The target is a bacterial protein of the DUF2203 family. Its binding site combines a helical face, a short strand and several surrounding loops, and the binder is an antibody Fv.

Target sequence: MSDFQEKKYSIKEAEALIPGLKKDFEEIVELKKKLDDIGFDIVYGTFREGCSPNGTGSLPQDFLDFCGIIENNFHKVGILLRSLDEGIVDFPAKRGKDDVFITWIYPESKINYWYFPEEGYQEKKSIVDF

Starting binder: VH: EVQLVQSGAEVKKPGSSVKVSCKASGYLFTVFSINWVRQAPGQGLEWMGEIDLYSDETFYAQKFQGRVTITADKSTSTAYMELSSLRSEDTAVYYCARAFIFVPELGALTYWGQGTTVTVSS VL: DIQMTQSPSSLSASVGDRVTITCRISENVDDFLAWYQQKPGKAPKLLIYAADKLADGVPSRFSGSGSGTDFTLTISSLQPEDFATYYCQHNSKFPYTFGQGTKLEIK

Binder residues are marked heavy or light and numbered sequentially along each chain, not by an antibody scheme; unmarked residues belong to the target. All structures are predicted, and changes in binding are computed rather than measured. Each candidate is made from, and compared with, the incumbent, the best design so far.

## Candidate 1

Q: How does light K53E + F94Y, in CDR-L2 and CDR-L3, compare with the start?

A: It ranks lower and is dropped. Light K53 forms a salt bridge with D85, which glutamate loses while bringing a like charge to that region. Neither aromatic residue at light 94 makes steady contact, and hydrogen bonds to the L84 and Y121 backbones disappear elsewhere. Charge reversal is a plausible cause, though it is not tested alone.

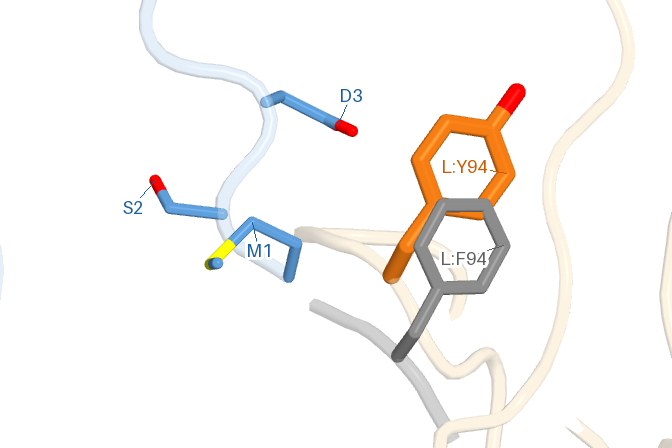
Light F94Y is shown with target M1, S2 and D3, the old side chain in gray, the new in orange and the target residues in blue. These views use one predicted model apiece and draw its polar contacts as dashes; the text follows the consensus of the predictions, so the two can differ.

## Candidate 2

Q: What happens with light D30W in CDR-L1?

A: The candidate ranks far lower, so the start remains the incumbent. Light D30 pairs with the positive R82 and hydrogen-bonds to the Y121 backbone. Tryptophan is bulky and uncharged, which probably suits this polar spot poorly. The variant cannot be placed reliably on the target, so its contacts are unknown.

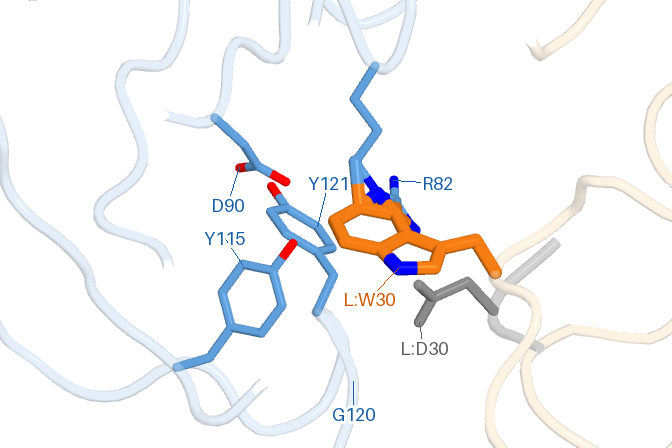
Light D30W is shown with target R82, G120 and Y121.

## Candidate 3

Q: Heavy P104F puts an aromatic ring into CDR-H3. Where does it rank?

A: Lower than the incumbent, which stays. Proline rests against L80. Phenylalanine keeps that contact and reaches M1, which light F94 now also touches. The contacts do not explain the decline, but they show that touching more of the target need not improve predicted binding.

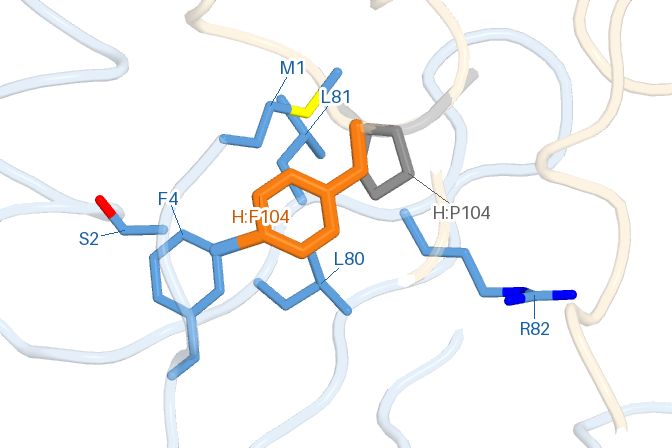
Heavy P104F is shown with target M1, L80, L81 and R82.

## Candidate 4

Q: Heavy Y54L + F102L replaces aromatics in CDR-H2 and CDR-H3 with leucine. What follows?

A: The pair ranks higher and becomes the incumbent. Both original rings lie against E71 and H75 on the helical face. Heavy L54 keeps the E71 contact, while heavy L102 touches E71 and H75 and adds C67. Smaller, branched side chains may fit this surface more easily, although neither edit can be credited separately.

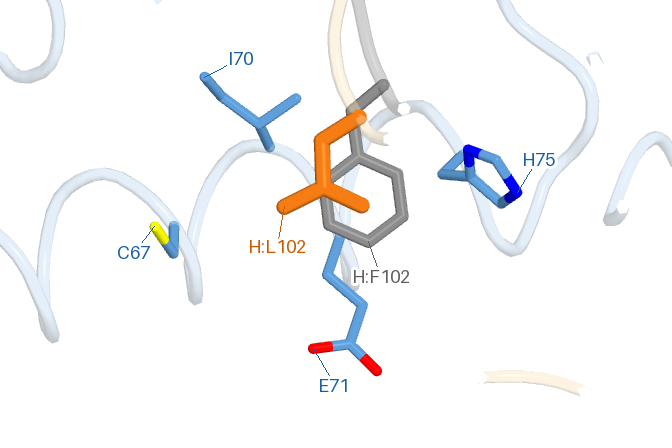
Heavy F102L is shown with target C67, I70, E71 and H75.

## Candidate 5

Q: How does heavy F100L + light D56N, in CDR-H3 and CDR-L2, fare?

A: It ranks lower, and neither edit is kept. Heavy F100 sits against C67, whereas leucine only grazes I42. Light D56 forms a salt bridge with R48, despite lying near the like-charged D41. Neutral asparagine removes both attraction and repulsion and settles against Y44. Losing either the ring contact or the salt bridge could account for the result.

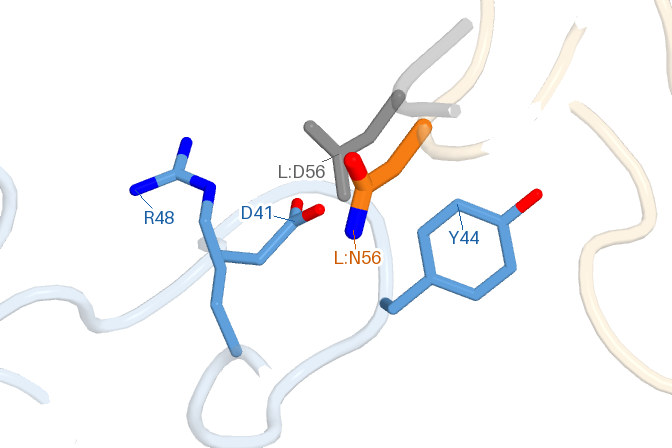
Light D56N is shown with target D41, Y44 and R48.

## Candidate 6

Q: What does heavy T110N, near the end of CDR-H3, do?

A: The ranking is about level, and the incumbent stays. Both side chains touch V43 and Y44, and the asparagine amide adds a hydrogen bond to the V43 backbone. Meanwhile heavy E105 loses its bond to the L84 backbone and heavy Y111 leaves Y44, so gains and losses may cancel.

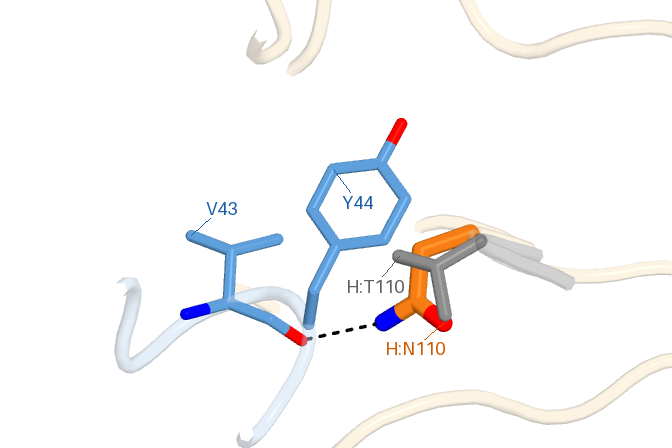
Heavy T110N is shown with target V43 and Y44.

## Candidate 7

Q: Where does heavy R98L + light N28T, at the base of CDR-H3 and in CDR-L1, land?

A: This pair ranks lower and is set aside. Heavy R98 hydrogen-bonds to the Y44 backbone; leucine has no side-chain donor and makes no lasting contact. Threonine at light 28 keeps the E119 contact and adds G120, while heavy E105 gains a bond to S83. The lost arginine bond may outweigh these additions, but the edits are not separated.

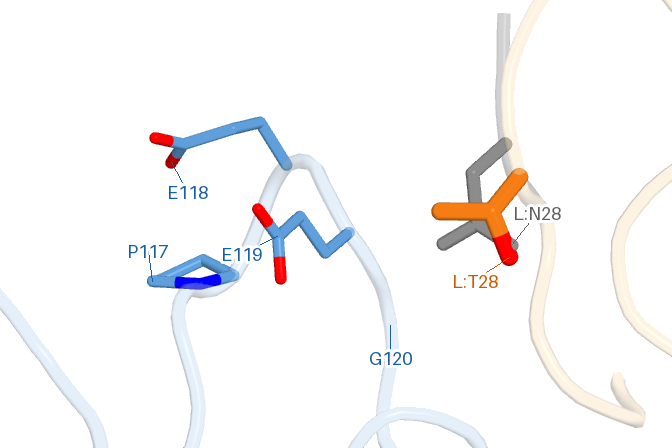
Light N28T is shown with target P117, E118, E119 and G120.

## Candidate 8

Q: What comes of heavy L106P + light N28D, in CDR-H3 and CDR-L1?

A: It ranks far lower, leaving the incumbent in place. Before the edits, heavy L106 brushes I42, V43 and L84, and light N28 touches E119. No dependable arrangement is predicted afterward. Proline might distort the loop by restricting its backbone, and aspartate might repel E119, but both explanations are inferences from chemistry.

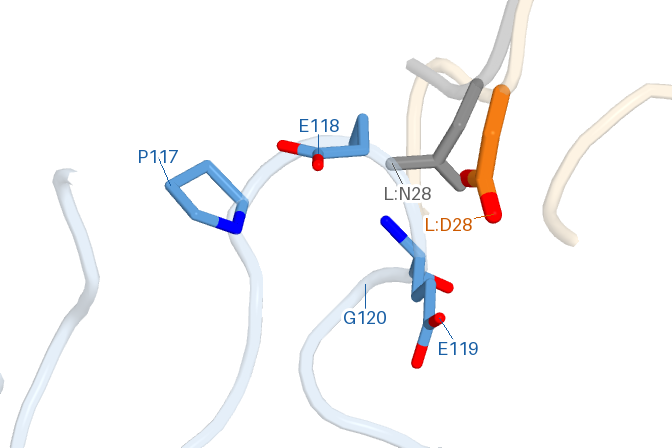
Light N28D, laid onto the earlier design's pose, is shown with target P117, E118, E119 and G120.

## Candidate 9

Q: Heavy S55D + light D31N adds a negative charge to CDR-H2 and removes one from CDR-L1. What is the result?

A: The candidate ranks higher, and both edits carry forward. Neither position contacts the target steadily before or after, so direct contacts offer no explanation. Elsewhere, heavy E105 trades its hydrogen bond to the L84 backbone for one to S83, heavy F29 meets L64, and heavy L28 leaves L59. The benefit may come indirectly, through loop shape or charge distribution.

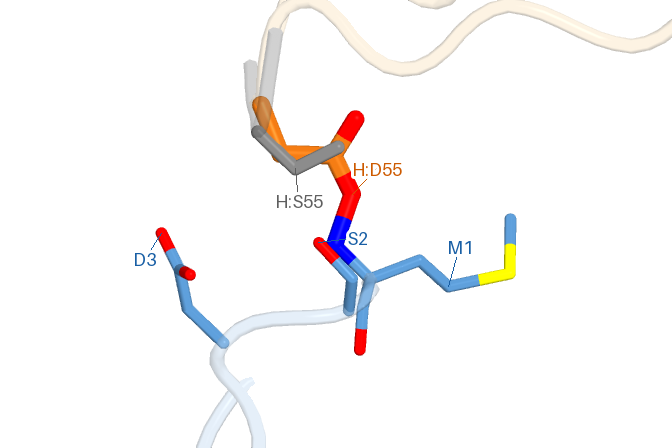
Heavy S55D is shown with target M1, S2 and D3.

## Candidate 10

Q: How does heavy P104R in CDR-H3 compare?

A: It ranks higher and takes over as incumbent. Where proline touches L80, arginine lies along R82 and forms a backbone-to-backbone hydrogen bond with L81. Its neighbor heavy E105 gains a similar bond with R82, although heavy V103 loses touch with I70.

Replacing proline frees the backbone and supplies an amide hydrogen, which may let the loop pair with the target strand. Phenylalanine offers those too and ranks lower, so arginine's flexible, charged side chain probably matters as well.

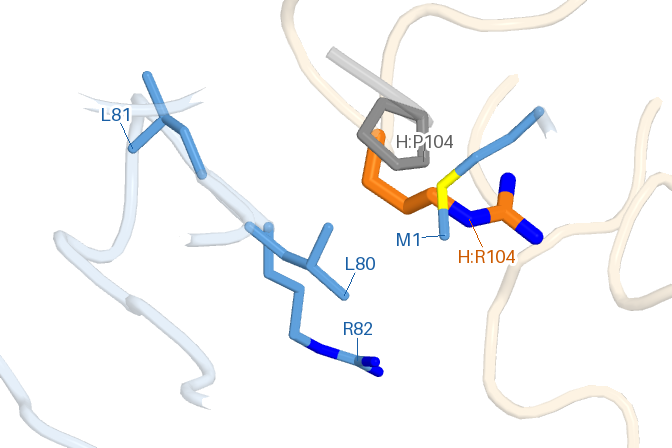
Heavy P104R is shown with target M1, L80, L81 and R82.

## Candidate 11

Q: What is the effect of heavy F32Y + T110N, in CDR-H1 and CDR-H3?

A: Together they rank higher, and both are kept. Heavy F32 only skims V43, Y44 and G45, while tyrosine, with its added hydroxyl, hydrogen-bonds to the backbones of V43 and G45. Heavy N110 again retains threonine's contacts and bonds to the V43 backbone. Since heavy T110N alone is level in an earlier background, the gain may come from the tyrosine or from the combination.

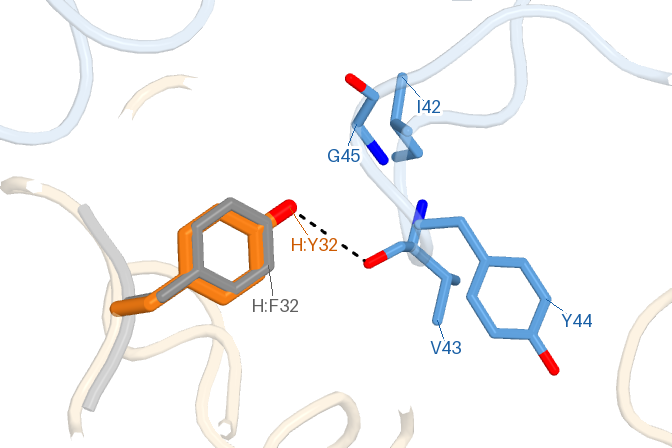
Heavy F32Y is shown with target I42, V43, Y44 and G45.

## Candidate 12

Q: Heavy L102W + light D56Y places aromatics in CDR-H3 and CDR-L2. How does it rank?

A: Lower, so the incumbent holds. Tryptophan keeps leucine's contacts with C67, I70 and E71 and adds H75, but heavy L28 and heavy F100 both lose C67. Light Y56 touches Y44 and R48 and bonds to the E49 backbone, giving up aspartate's salt bridge with R48. Crowding at the helix, the missing charge pair or both may be responsible.

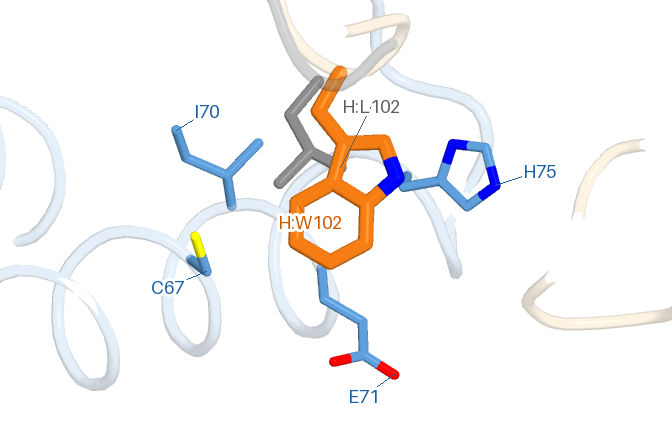
Heavy L102W is shown with target C67, I70, E71 and H75.

## Candidate 13

Q: What happens when heavy V103I lengthens a CDR-H3 side chain?

A: It ranks about the same and is not adopted. Valine touches L81, while isoleucine also reaches F66, I70 and L84. Heavy Y32, however, loses its bond to the V43 backbone, which may offset the wider hydrophobic contact.

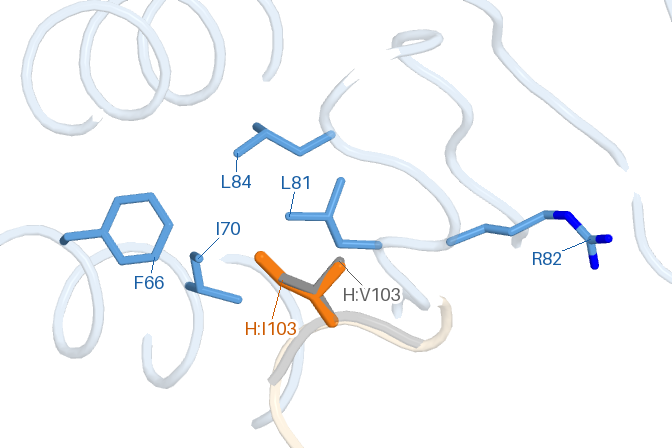
Heavy V103I is shown with target F66, I70, L81 and L84.

## Candidate 14

Q: Heavy R104P + light N31D restores starting residues in CDR-H3 and CDR-L1. How does that fare?

A: The reversal ranks lower and is discarded. In the incumbent, heavy R104 touches R82, bonds to the L81 backbone and now forms a salt bridge with D3, while light N31 hydrogen-bonds to R82. Proline merely grazes L81, light D31 has no stable contact, and heavy E105 loses its backbone bond to R82. This agrees with heavy P104R tested alone, though the share due to light 31 remains uncertain.

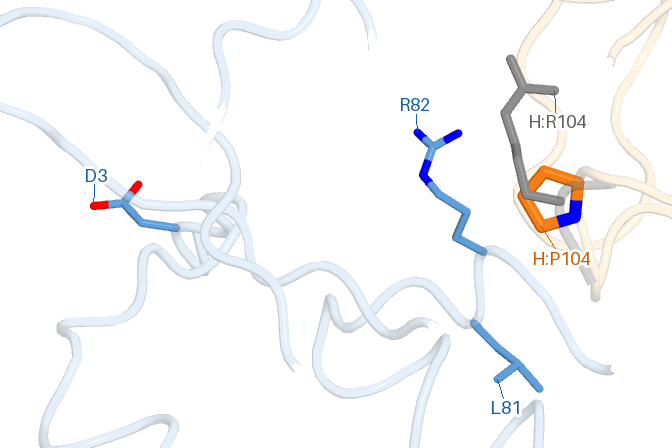
Heavy R104P is shown with target D3, L81 and R82.

## The final design

Candidate 11 is the overall best and ranks far higher than the start, with a confidently predicted interface. It carries heavy F32Y + Y54L + S55D + F102L + P104R + T110N and light D31N.

Final binder: VH: EVQLVQSGAEVKKPGSSVKVSCKASGYLFTVYSINWVRQAPGQGLEWMGEIDLLDDETFYAQKFQGRVTITADKSTSTAYMELSSLRSEDTAVYYCARAFILVRELGALNYWGQGTTVTVSS VL: DIQMTQSPSSLSASVGDRVTITCRISENVDNFLAWYQQKPGKAPKLLIYAADKLADGVPSRFSGSGSGTDFTLTISSLQPEDFATYYCQHNSKFPYTFGQGTKLEIK

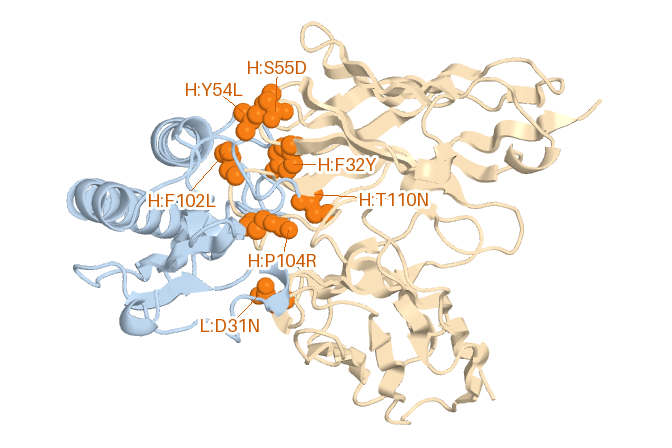
The final complex is shown with the target in pale blue, the binder in pale orange and side chains that differ from the start as orange spheres.

## What the predictions favor

Along the L81 to S83 strand, the predictions favor backbone pairing through heavy 104 and 105, with arginine at heavy 104 preferred to proline or phenylalanine. At the V43 to G45 loop, they favor side chains that hydrogen-bond to the target backbone: heavy Y32, R98 and N110. Against the C67 to H75 helix, they favor leucines at heavy 54 and 102 alongside the ring of heavy F100. Support for these loop and helix preferences comes from paired edits.

Around the site, the favored charges are complementary: light D30 with R82, light K53 with D85, and light D56 with R48. Neutral amides at light 28 and 31 supply hydrogen bonds to the E119 backbone and to R82, respectively.

The predictions argue against giving up those salt bridges, most clearly by putting tryptophan at light 30. With less certainty, they also disfavor proline at heavy 106, an acid at light 28 and tryptophan at heavy 102. Extra hydrophobic contact alone does not reliably improve modelled binding to this target.